The target is the ATP-dependent Clp protease adapter protein ClpS from Hyella patelloides.

Target sequence: MTLGTSIAKKSSTSTIRKPAPRYKVLLHNDDFNSMEYVVETLMKTVSGMTQPQAVNIMMETHNSGVGLVITCALEHAEFYCETLCNHGLTSTIEPDE

Starting antibody Fv, numbered sequentially along each chain: VH: QVQLVQSGAEVKKPGASVKVSCKASGYTEDWPFGHWVRQAPGQGLEYMGWIIMTYDKPNYAQKFQGRVTMTRDTSISTVYMEVRRLRSDDTAVYYCATWLTDLDVWGQGTLVTVSS VL: DIVMTQSPSSLSASVGDRVTITCRASQNIRNRLHWYQHEPGKAPKLLIYAANSLQGGVTSRFSGSGSGTDFTLTISTLQPEDFATYYCLQTAGDIKTFGGGTKVDIK

The two are predicted to dock like this:
Amino acid sequence: MTLGTSIAKKSSTSTIRKPAPRYKVLLHNDDFNSMEYVVETLMKTVSGMTQPQAVNIMMETHNSGVGLVITCALEHAEFYCETLCNHGLTSTIEPDE
Amino acid sequence: QVQLVQSGAEVKKPGASVKVSCKASGYTEDWPFGHWVRQAPGQGLEYMGWIIMTYDKPNYAQKFQGRVTMTRDTSISTVYMEVRRLRSDDTAVYYCATWLTDLDVWGQGTLVTVSS
Amino acid sequence: DIVMTQSPSSLSASVGDRVTITCRASQNIRNRLHWYQHEPGKAPKLLIYAANSLQGGVTSRFSGSGSGTDFTLTISTLQPEDFATYYCLQTAGDIKTFGGGTKVDIK
Repeated sequence: MTLGTSIAKKSSTSTIRKPAPRYKVLLHNDDFNSMEYVVETLMKTVSGMTQPQAVNIMMETHNSGVGLVITCALEHAEFYCETLCNHGLTSTIEPDE
Repeated sequence: QVQLVQSGAEVKKPGASVKVSCKASGYTEDWPFGHWVRQAPGQGLEYMGWIIMTYDKPNYAQKFQGRVTMTRDTSISTVYMEVRRLRSDDTAVYYCATWLTDLDVWGQGTLVTVSS
Repeated sequence: DIVMTQSPSSLSASVGDRVTITCRASQNIRNRLHWYQHEPGKAPKLLIYAANSLQGGVTSRFSGSGSGTDFTLTISTLQPEDFATYYCLQTAGDIKTFGGGTKVDIK
């Protein structure tokens, strides 16, 4: 009885859950899309993104070949990545570890 | 609402330089690009180049490389376009523009007349 | 630079006519093609963006079509206010280019 009750409580109350895993949304350089198209698409896709943030991401992508768009929960990362790709950009996600 | 206001008309002699200003207002933070376009009398629209407002990185159309300088002053939301070694065929109306998302905003145009 | 070949360079038409104007790009620009109307003394006015999207406040008499290299602007029923010069603009490259323009004159 005590053991059974403790197991039930332990599984529901004593377990400390880790934060939900986060994912990086990455933008990759490509030869087709112009700089301003990249900035426009980032601002349309990512809620709350400012013009300076979008320009910095675009310049990082241009200069380094890859830029970090945002780190967020998996479901949002998948949405952003899919939306960026649907607009003709090259985007991937990876775990933030 | 974004407005682009350009400096006034100018008359120049061949060999001189001209610097046209374009000031943004109403949406003064972080508009990213200043584009420059001109139209000579009886001619079509001609793209000159652009500059990123948040980085001082101009990009010039090949025809203008070496004669045109585009700069910016972010503290007053202003971009500049300078043409050096003016010739009579540089007589034109010069426009600044910004294109971002649904924005298609043009300045009023600046007539530059090059005559001896 | 991406070359835009616009045709015709001019045309004469009557009120009520259907007008078509074409642009051809020297390389694939997907849908990064825009159409402008220009009257002397005014700034150019955007009509169609991204090949076929009508700009807000522009009459639906204007429409755009095409993708890749071949693009068309259509004015379904020409009105007196439509006599102007029309330009395509490509924005796929970092350096933009206009077509040579099409002057639409009253017949």

All structures and binding effects here are computed rather than measured, and may be mistaken.

What does heavy-chain His35Phe/Ile52Leu/Thr101Gly do, given that His35 grazes target Glu36, Ile52 skims the patch around target Val55, and Thr101 contacts target Glu40 and Lys44? Predicted affinity increases, and this candidate becomes the template for further changes. Leu52 packs against target Val55. Gly101 has no steady contact, but heavy-chain Met53, Trp99 and Asp102 now engage target Gln51, Glu40 and Lys44, respectively. Glycine may let CDR-H3 settle differently, though no change is isolated.

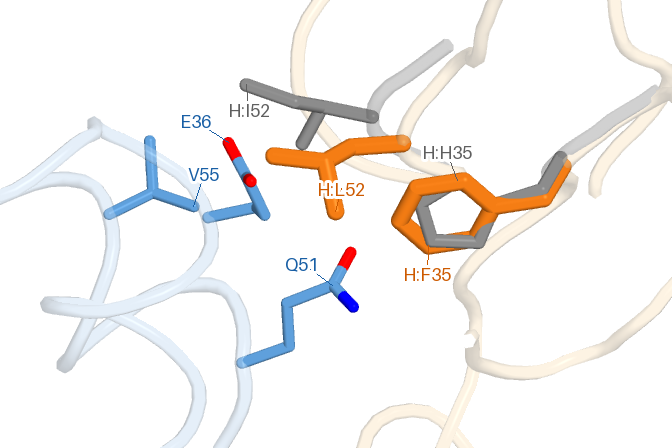
Heavy-chain His35Phe/Ile52Leu near target Glu36, Gln51 and Val55, with old side chains gray, new ones orange and target residues blue. In every panel, a dashed line is a polar contact in that particular model; the text follows the consensus of the predictions, so the two can differ.

Heavy-chain Phe33 rests on target Glu36 and Val39, Leu52 on Val55, and Tyr55 on Val55 and Met59. How does Phe33Tyr/Leu52Phe/Tyr55Ala fare? The calculation disfavors it. Phe52 packs broadly and Tyr33 hydrogen-bonds to the target Glu36 backbone, but Ala55 loses target Met59, and light-chain packing on target Phe32 diminishes. These losses may outweigh the gains.

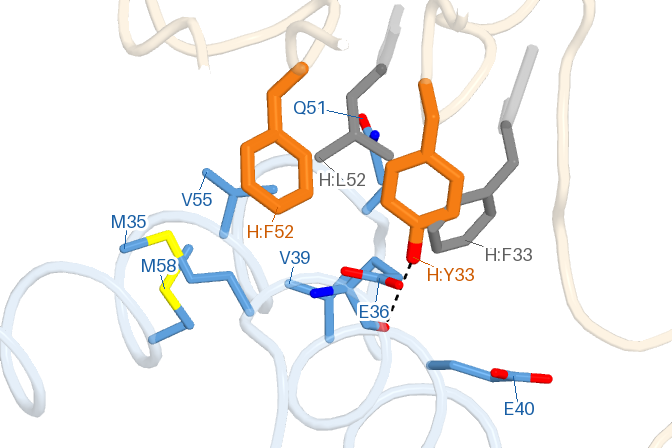
Heavy-chain Phe33Tyr/Leu52Phe among target Met35, Glu36, Val39 and Val55.

What follows from light-chain Lys96Ser, at a CDR-L3 lysine salt-bridged to target Glu36? Predicted affinity decreases sharply, and no reliable binding arrangement emerges. Serine is probably too short to reach the carboxylate.

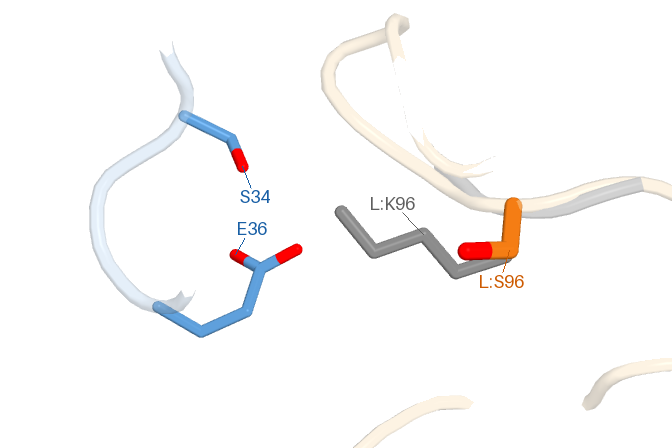
Light-chain Lys96Ser overlaid on the template's pose, beside target Ser34 and Glu36.

Heavy-chain Asp102 pairs with target Lys44 near Glu40. Light-chain Asn28 grazes target Phe32, while Arg32 packs against target Phe32 and Tyr37 and hydrogen-bonds to Asn33, Tyr37 and His87. What about heavy-chain Asp102Asn with light-chain Asn28Asp/Arg32Phe? This candidate is strongly disfavored by the calculation and cannot be placed with confidence. Removing both a salt bridge and arginine's hydrogen-bond donors is a plausible cause.

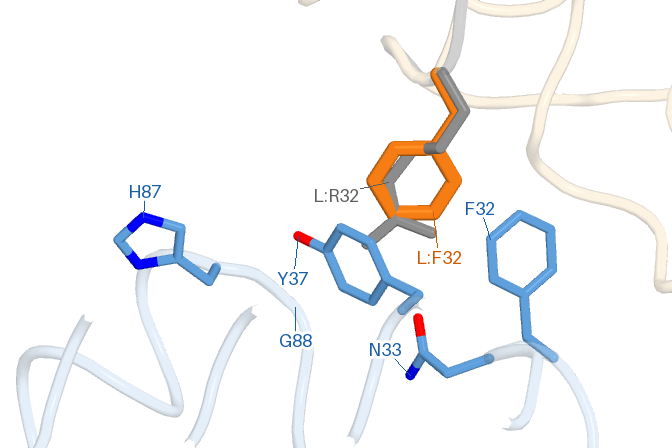
Light-chain Arg32Phe overlaid on the template's pose, near target Phe32, Asn33 and Tyr37.

In CDR-H3, heavy-chain Trp99 lies against target Glu36 and Glu40, hydrogen-bonding to the latter. What does Trp99Gly do? It brings a large decrease in predicted affinity. Glycine holds no steady contact, and heavy-chain Met53 and Asp102 lose their links to target Gln51 and Lys44, suggesting that the indole also supports other contacts.

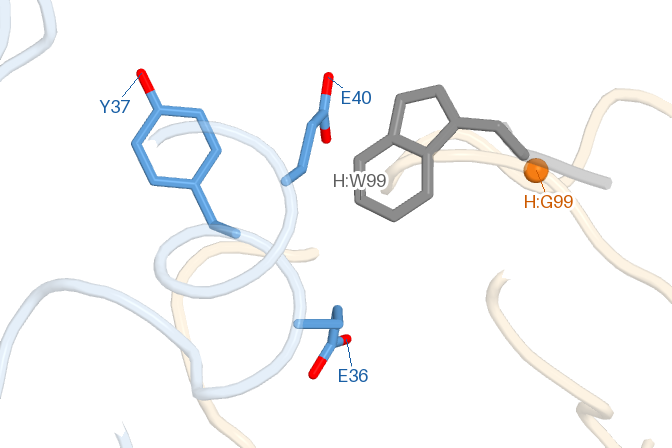
Heavy-chain Trp99Gly beside target Glu36, Tyr37 and Glu40.

How does heavy-chain Phe33Tyr/Leu52Lys with light-chain Asp94Thr compare, when Phe33 contacts target Glu36 and Val39, Leu52 meets Val55, and Asp94 brushes Ser34 and Met35? The calculation strongly disfavors it and yields no dependable complex. Placing lysine's charge against a hydrophobic patch may be costly, though the other changes could contribute.

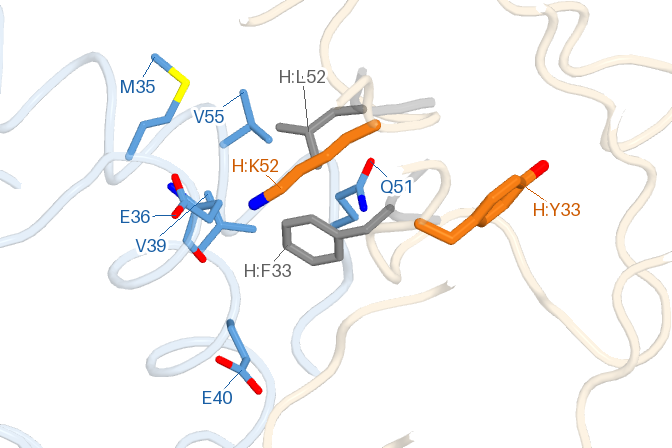
Heavy-chain Phe33Tyr/Leu52Lys overlaid on the template's pose, near target Glu36, Val39 and Val55.

Heavy-chain Asp30, in CDR-H1, only skims target Met43 and the stretch from Met49 to Gln51. Does Asp30Trp matter? Predicted affinity is essentially unchanged, so the template stays. Trp30 and heavy-chain Leu100 both settle against target Met43, but the added packing brings no evident benefit.

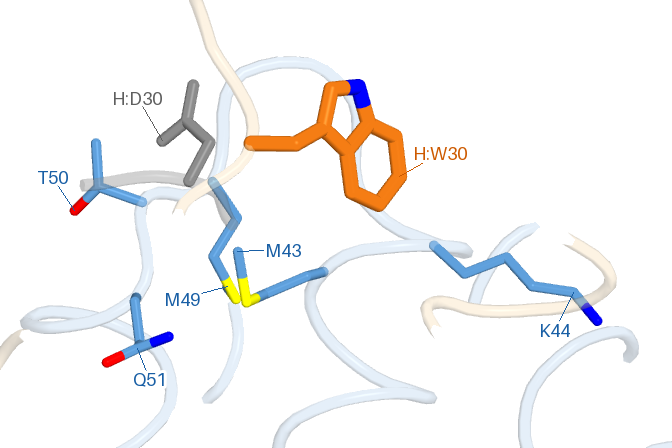
Heavy-chain Asp30Trp near target Met43, Met49 and Gln51.

What happens with light-chain Lys96Arg, which keeps the charge of the lysine paired with target Glu36? Predicted affinity decreases steeply, leaving no trustworthy pose. Positive charge alone is apparently insufficient, and the broad guanidinium group may fit poorly here.

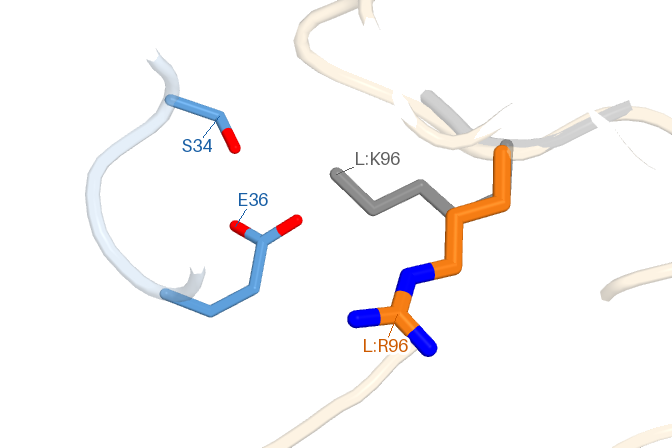
Light-chain Lys96Arg overlaid on the template's pose, beside target Ser34 and Glu36.

And heavy-chain Phe33Val, at the CDR-H1 ring lying on target Glu36 and Val39? It is heavily disfavored by the calculation, with the binder's placement uncertain. Valine is hydrophobic too, but its short, branched side chain probably cannot fill the ring's space.

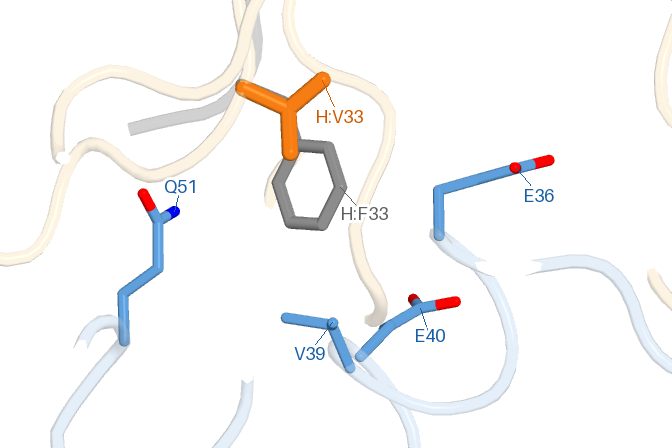
Heavy-chain Phe33Val overlaid on the template's pose, near target Glu36 and Val39.

Heavy-chain Trp99 contacts target Glu36 and Glu40, heavy-chain Asp102 pairs with target Lys44, and light-chain Asn28 grazes target Phe32. What comes of heavy-chain Trp99Asn/Asp102Arg with light-chain Asn28Trp? Predicted affinity decreases. The binder shifts and Trp28 packs against target Phe32, but neither new heavy-chain residue keeps a steady contact. The aromatic gain seems too little to replace the CDR-H3 interactions.

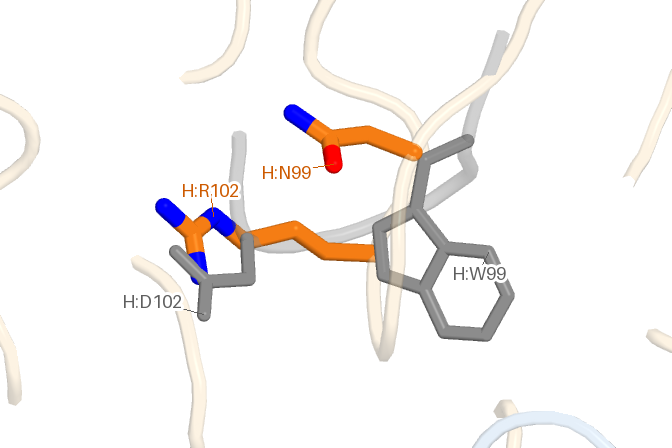
Heavy-chain Trp99Asn/Asp102Arg, with the template laid onto the new pose and no target residue close enough to draw.

What is the effect of heavy-chain Pro32His/Leu52Ser/Trp99Tyr, where Pro32 brushes target Gln51, Leu52 meets Val55, and Trp99 contacts Glu36 and Glu40? The calculation strongly disfavors the combination and finds no convincing arrangement. Serine offers less hydrophobic surface and tyrosine may not reproduce the indole's contacts, but the causes cannot be separated.

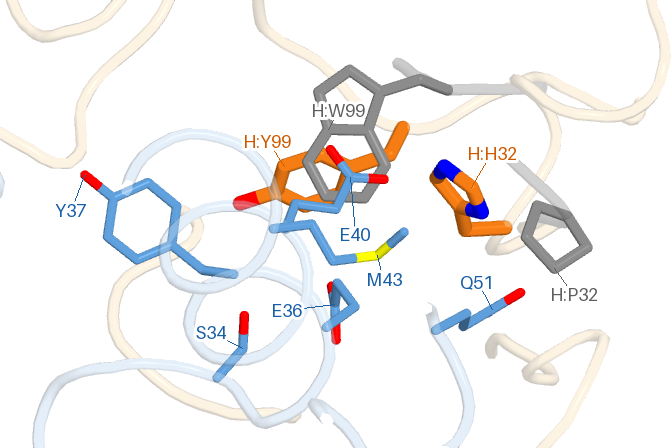
Heavy-chain Pro32His/Trp99Tyr near target Glu36, Glu40 and Gln51.

Heavy-chain Phe35 grazes target Glu36, heavy-chain Lys57 has no steady partner, and light-chain Lys96 salt-bridges to target Glu36. How does heavy-chain Phe35His/Lys57Ile with light-chain Lys96Tyr fare? It is favored by the calculation and becomes the template. The restored His35 and new Tyr96 both hydrogen-bond to target Glu36, while heavy-chain Ile57 and Leu52 pack against target Met59. Together these may outweigh the lost salt bridges to target Glu36 and Lys44 and the lost packing of heavy-chain Trp99 on target Glu40.

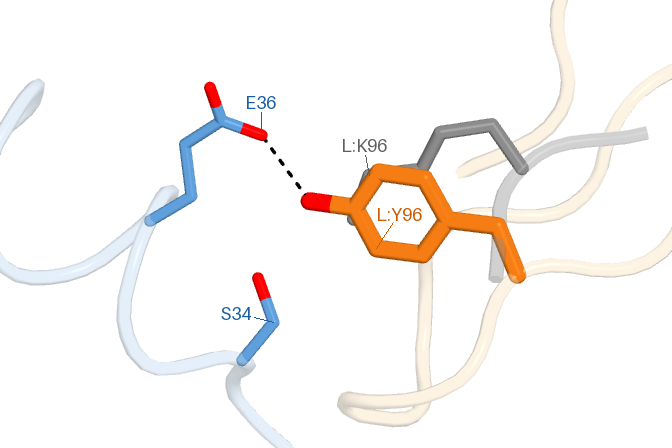
Light-chain Lys96Tyr beside target Ser34 and Glu36.

Now heavy-chain Thr54 skims target Val55, heavy-chain Asp102 lacks a steady contact, and light-chain Arg32 hydrogen-bonds to target Asn33 and leans on Tyr37. What about heavy-chain Thr54Gly/Asp102Thr with light-chain Arg32Lys? Predicted affinity decreases greatly. Lys32 keeps the packing but not the hydrogen bond, and heavy-chain Glu29 loses a backbone bond to target Gln51. Those losses may contribute, as may glycine's flexibility in CDR-H2.

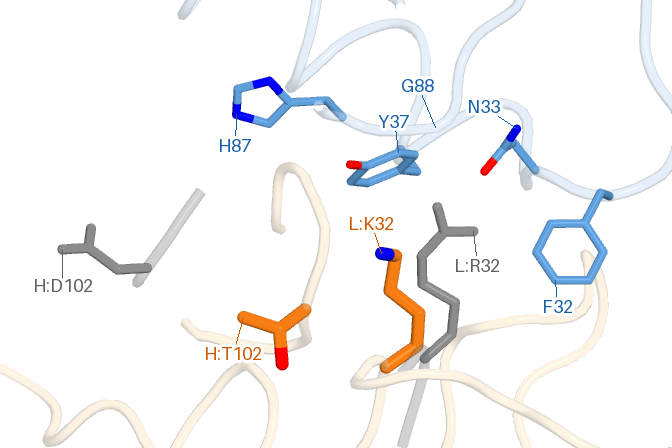
Light-chain Arg32Lys and heavy-chain Asp102Thr, with target Phe32, Asn33 and Tyr37.

In this template, heavy-chain Phe33 sits against target Met35 and Glu36. What does Phe33Arg do? The calculation heavily disfavors it, and no reliable pose results. Despite the nearby acid, this site seems to need a nonpolar ring more than a positive charge.

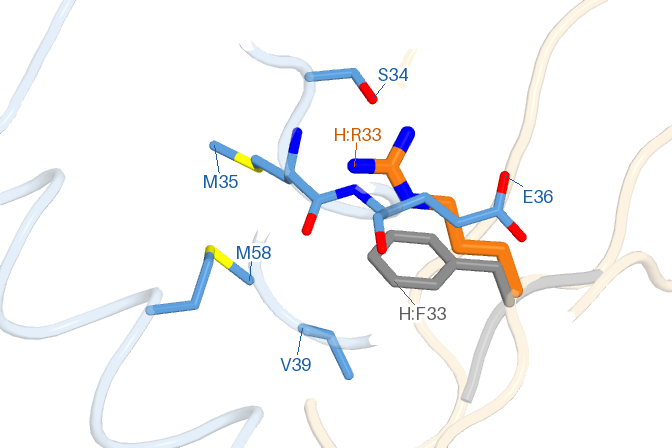
Heavy-chain Phe33Arg overlaid on the template's pose, near target Met35, Glu36 and Val39.

Light-chain Ile29 has no steady target contact, Asp94 touches target Ser34 and hydrogen-bonds to the Met35 backbone, and Tyr96 bonds to target Glu36. How does Ile29Pro/Asp94Asn/Tyr96Gln compare? There is a large decrease in predicted affinity. Asn94 and Gln96 preserve those interactions, so the contacts do not explain it. Proline might distort CDR-L1.

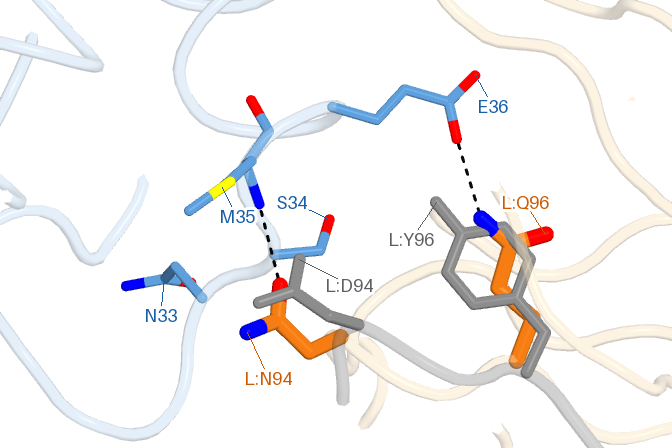
Light-chain Asp94Asn/Tyr96Gln beside target Ser34, Met35 and Glu36.

What follows from light-chain Arg32Asn/Gly93Thr/Asp94Tyr, where Arg32 contacts target Asn33 and Tyr37, Gly93 brushes Ser34, and Asp94 engages Ser34 and Met35? The candidate is strongly disfavored by the calculation, with no dependable placement. Shortening the arginine may sacrifice contacts, while bulkier CDR-L3 residues may crowd the target loop.

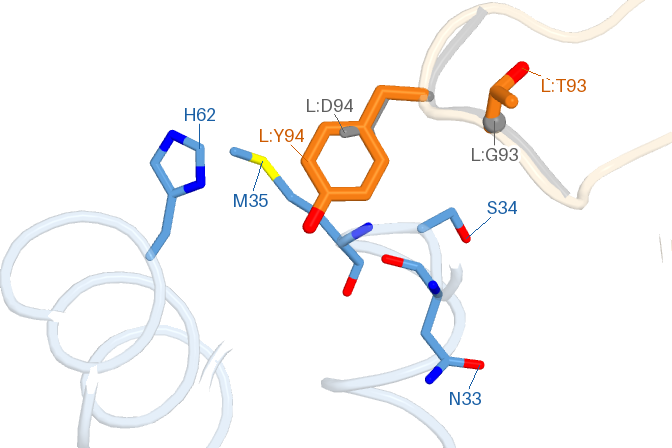
Light-chain Gly93Thr/Asp94Tyr overlaid on the template's pose, near target Asn33, Ser34 and Met35.

Heavy-chain Gly101 lightly touches target Glu40 and Lys44. What does Gly101Asp bring? Predicted affinity stays about level, and the template is retained. Aspartate only grazes these residues and target Met43, forming no salt bridge, which suggests a peripheral position.

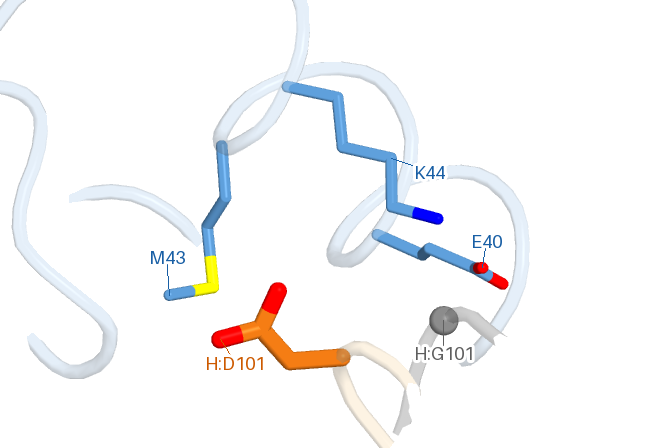
Heavy-chain Gly101Asp near target Glu40, Met43 and Lys44.

How does light-chain Gly93Ser fare, at a CDR-L3 glycine that just reaches target Ser34? Predicted affinity increases, and the change is kept. Serine merely brushes target Phe32 and Ser34, and heavy-chain Glu29 loses its backbone bond to target Gln51, so the contacts offer little explanation. Serine may steady the loop.

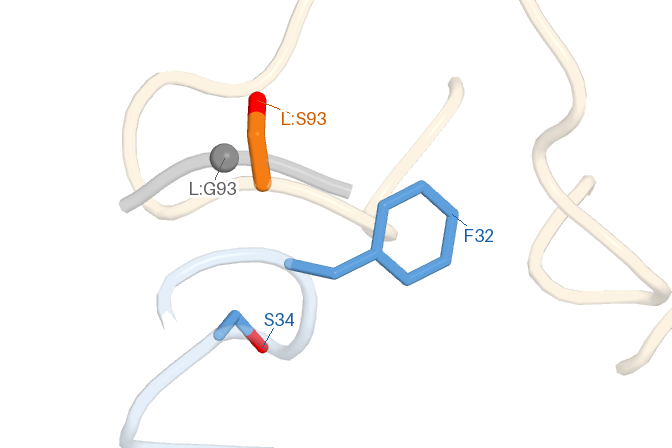
Light-chain Gly93Ser beside target Phe32 and Ser34.

The best design carries heavy-chain Ile52Leu/Lys57Ile/Thr101Gly and light-chain Gly93Ser/Lys96Tyr, and the calculation strongly favors it over the start: VH: QVQLVQSGAEVKKPGASVKVSCKASGYTEDWPFGHWVRQAPGQGLEYMGWILMTYDIPNYAQKFQGRVTMTRDTSISTVYMEVRRLRSDDTAVYYCATWLGDLDVWGQGTLVTVSS VL: DIVMTQSPSSLSASVGDRVTITCRASQNIRNRLHWYQHEPGKAPKLLIYAANSLQGGVTSRFSGSGSGTDFTLTISTLQPEDFATYYCLQTASDIYTFGGGTKVDIK

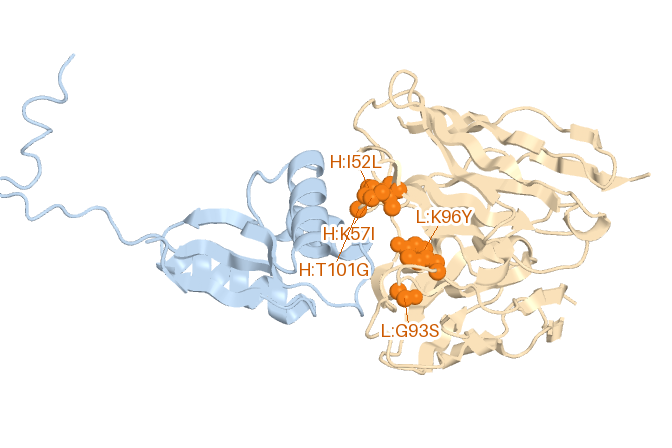
The final complex, with the target pale blue, the binder pale orange and side chains that differ from the start as orange spheres.

The predictions favor a binder that gives target Glu36 well-placed hydrogen-bond donors, here heavy-chain His35 and light-chain Tyr96, with heavy-chain Phe33 and Trp50 as aromatic cover for target Met35. Target Val55 and Met59 suit the hydrophobic surface of heavy-chain Leu52, Tyr55 and Ile57, while heavy-chain Leu100 covers target Val39, Glu40 and Gln51. Light-chain Arg30 and Arg32 meet target Asn33 and Tyr37, and CDR-L3 hydrogen-bonds to target Ser34 and Met35, with serine preferred over glycine at position 93.

The calculation disfavors valine or arginine at heavy-chain 33 and, in the template where they are tried, glycine at heavy-chain 99 and serine or arginine at light-chain 96. Replacing light-chain Arg32 is also suspect, though it is tested only in combinations. Extra bulk at heavy-chain 30 or negative charge at heavy-chain 101 brings no predicted gain.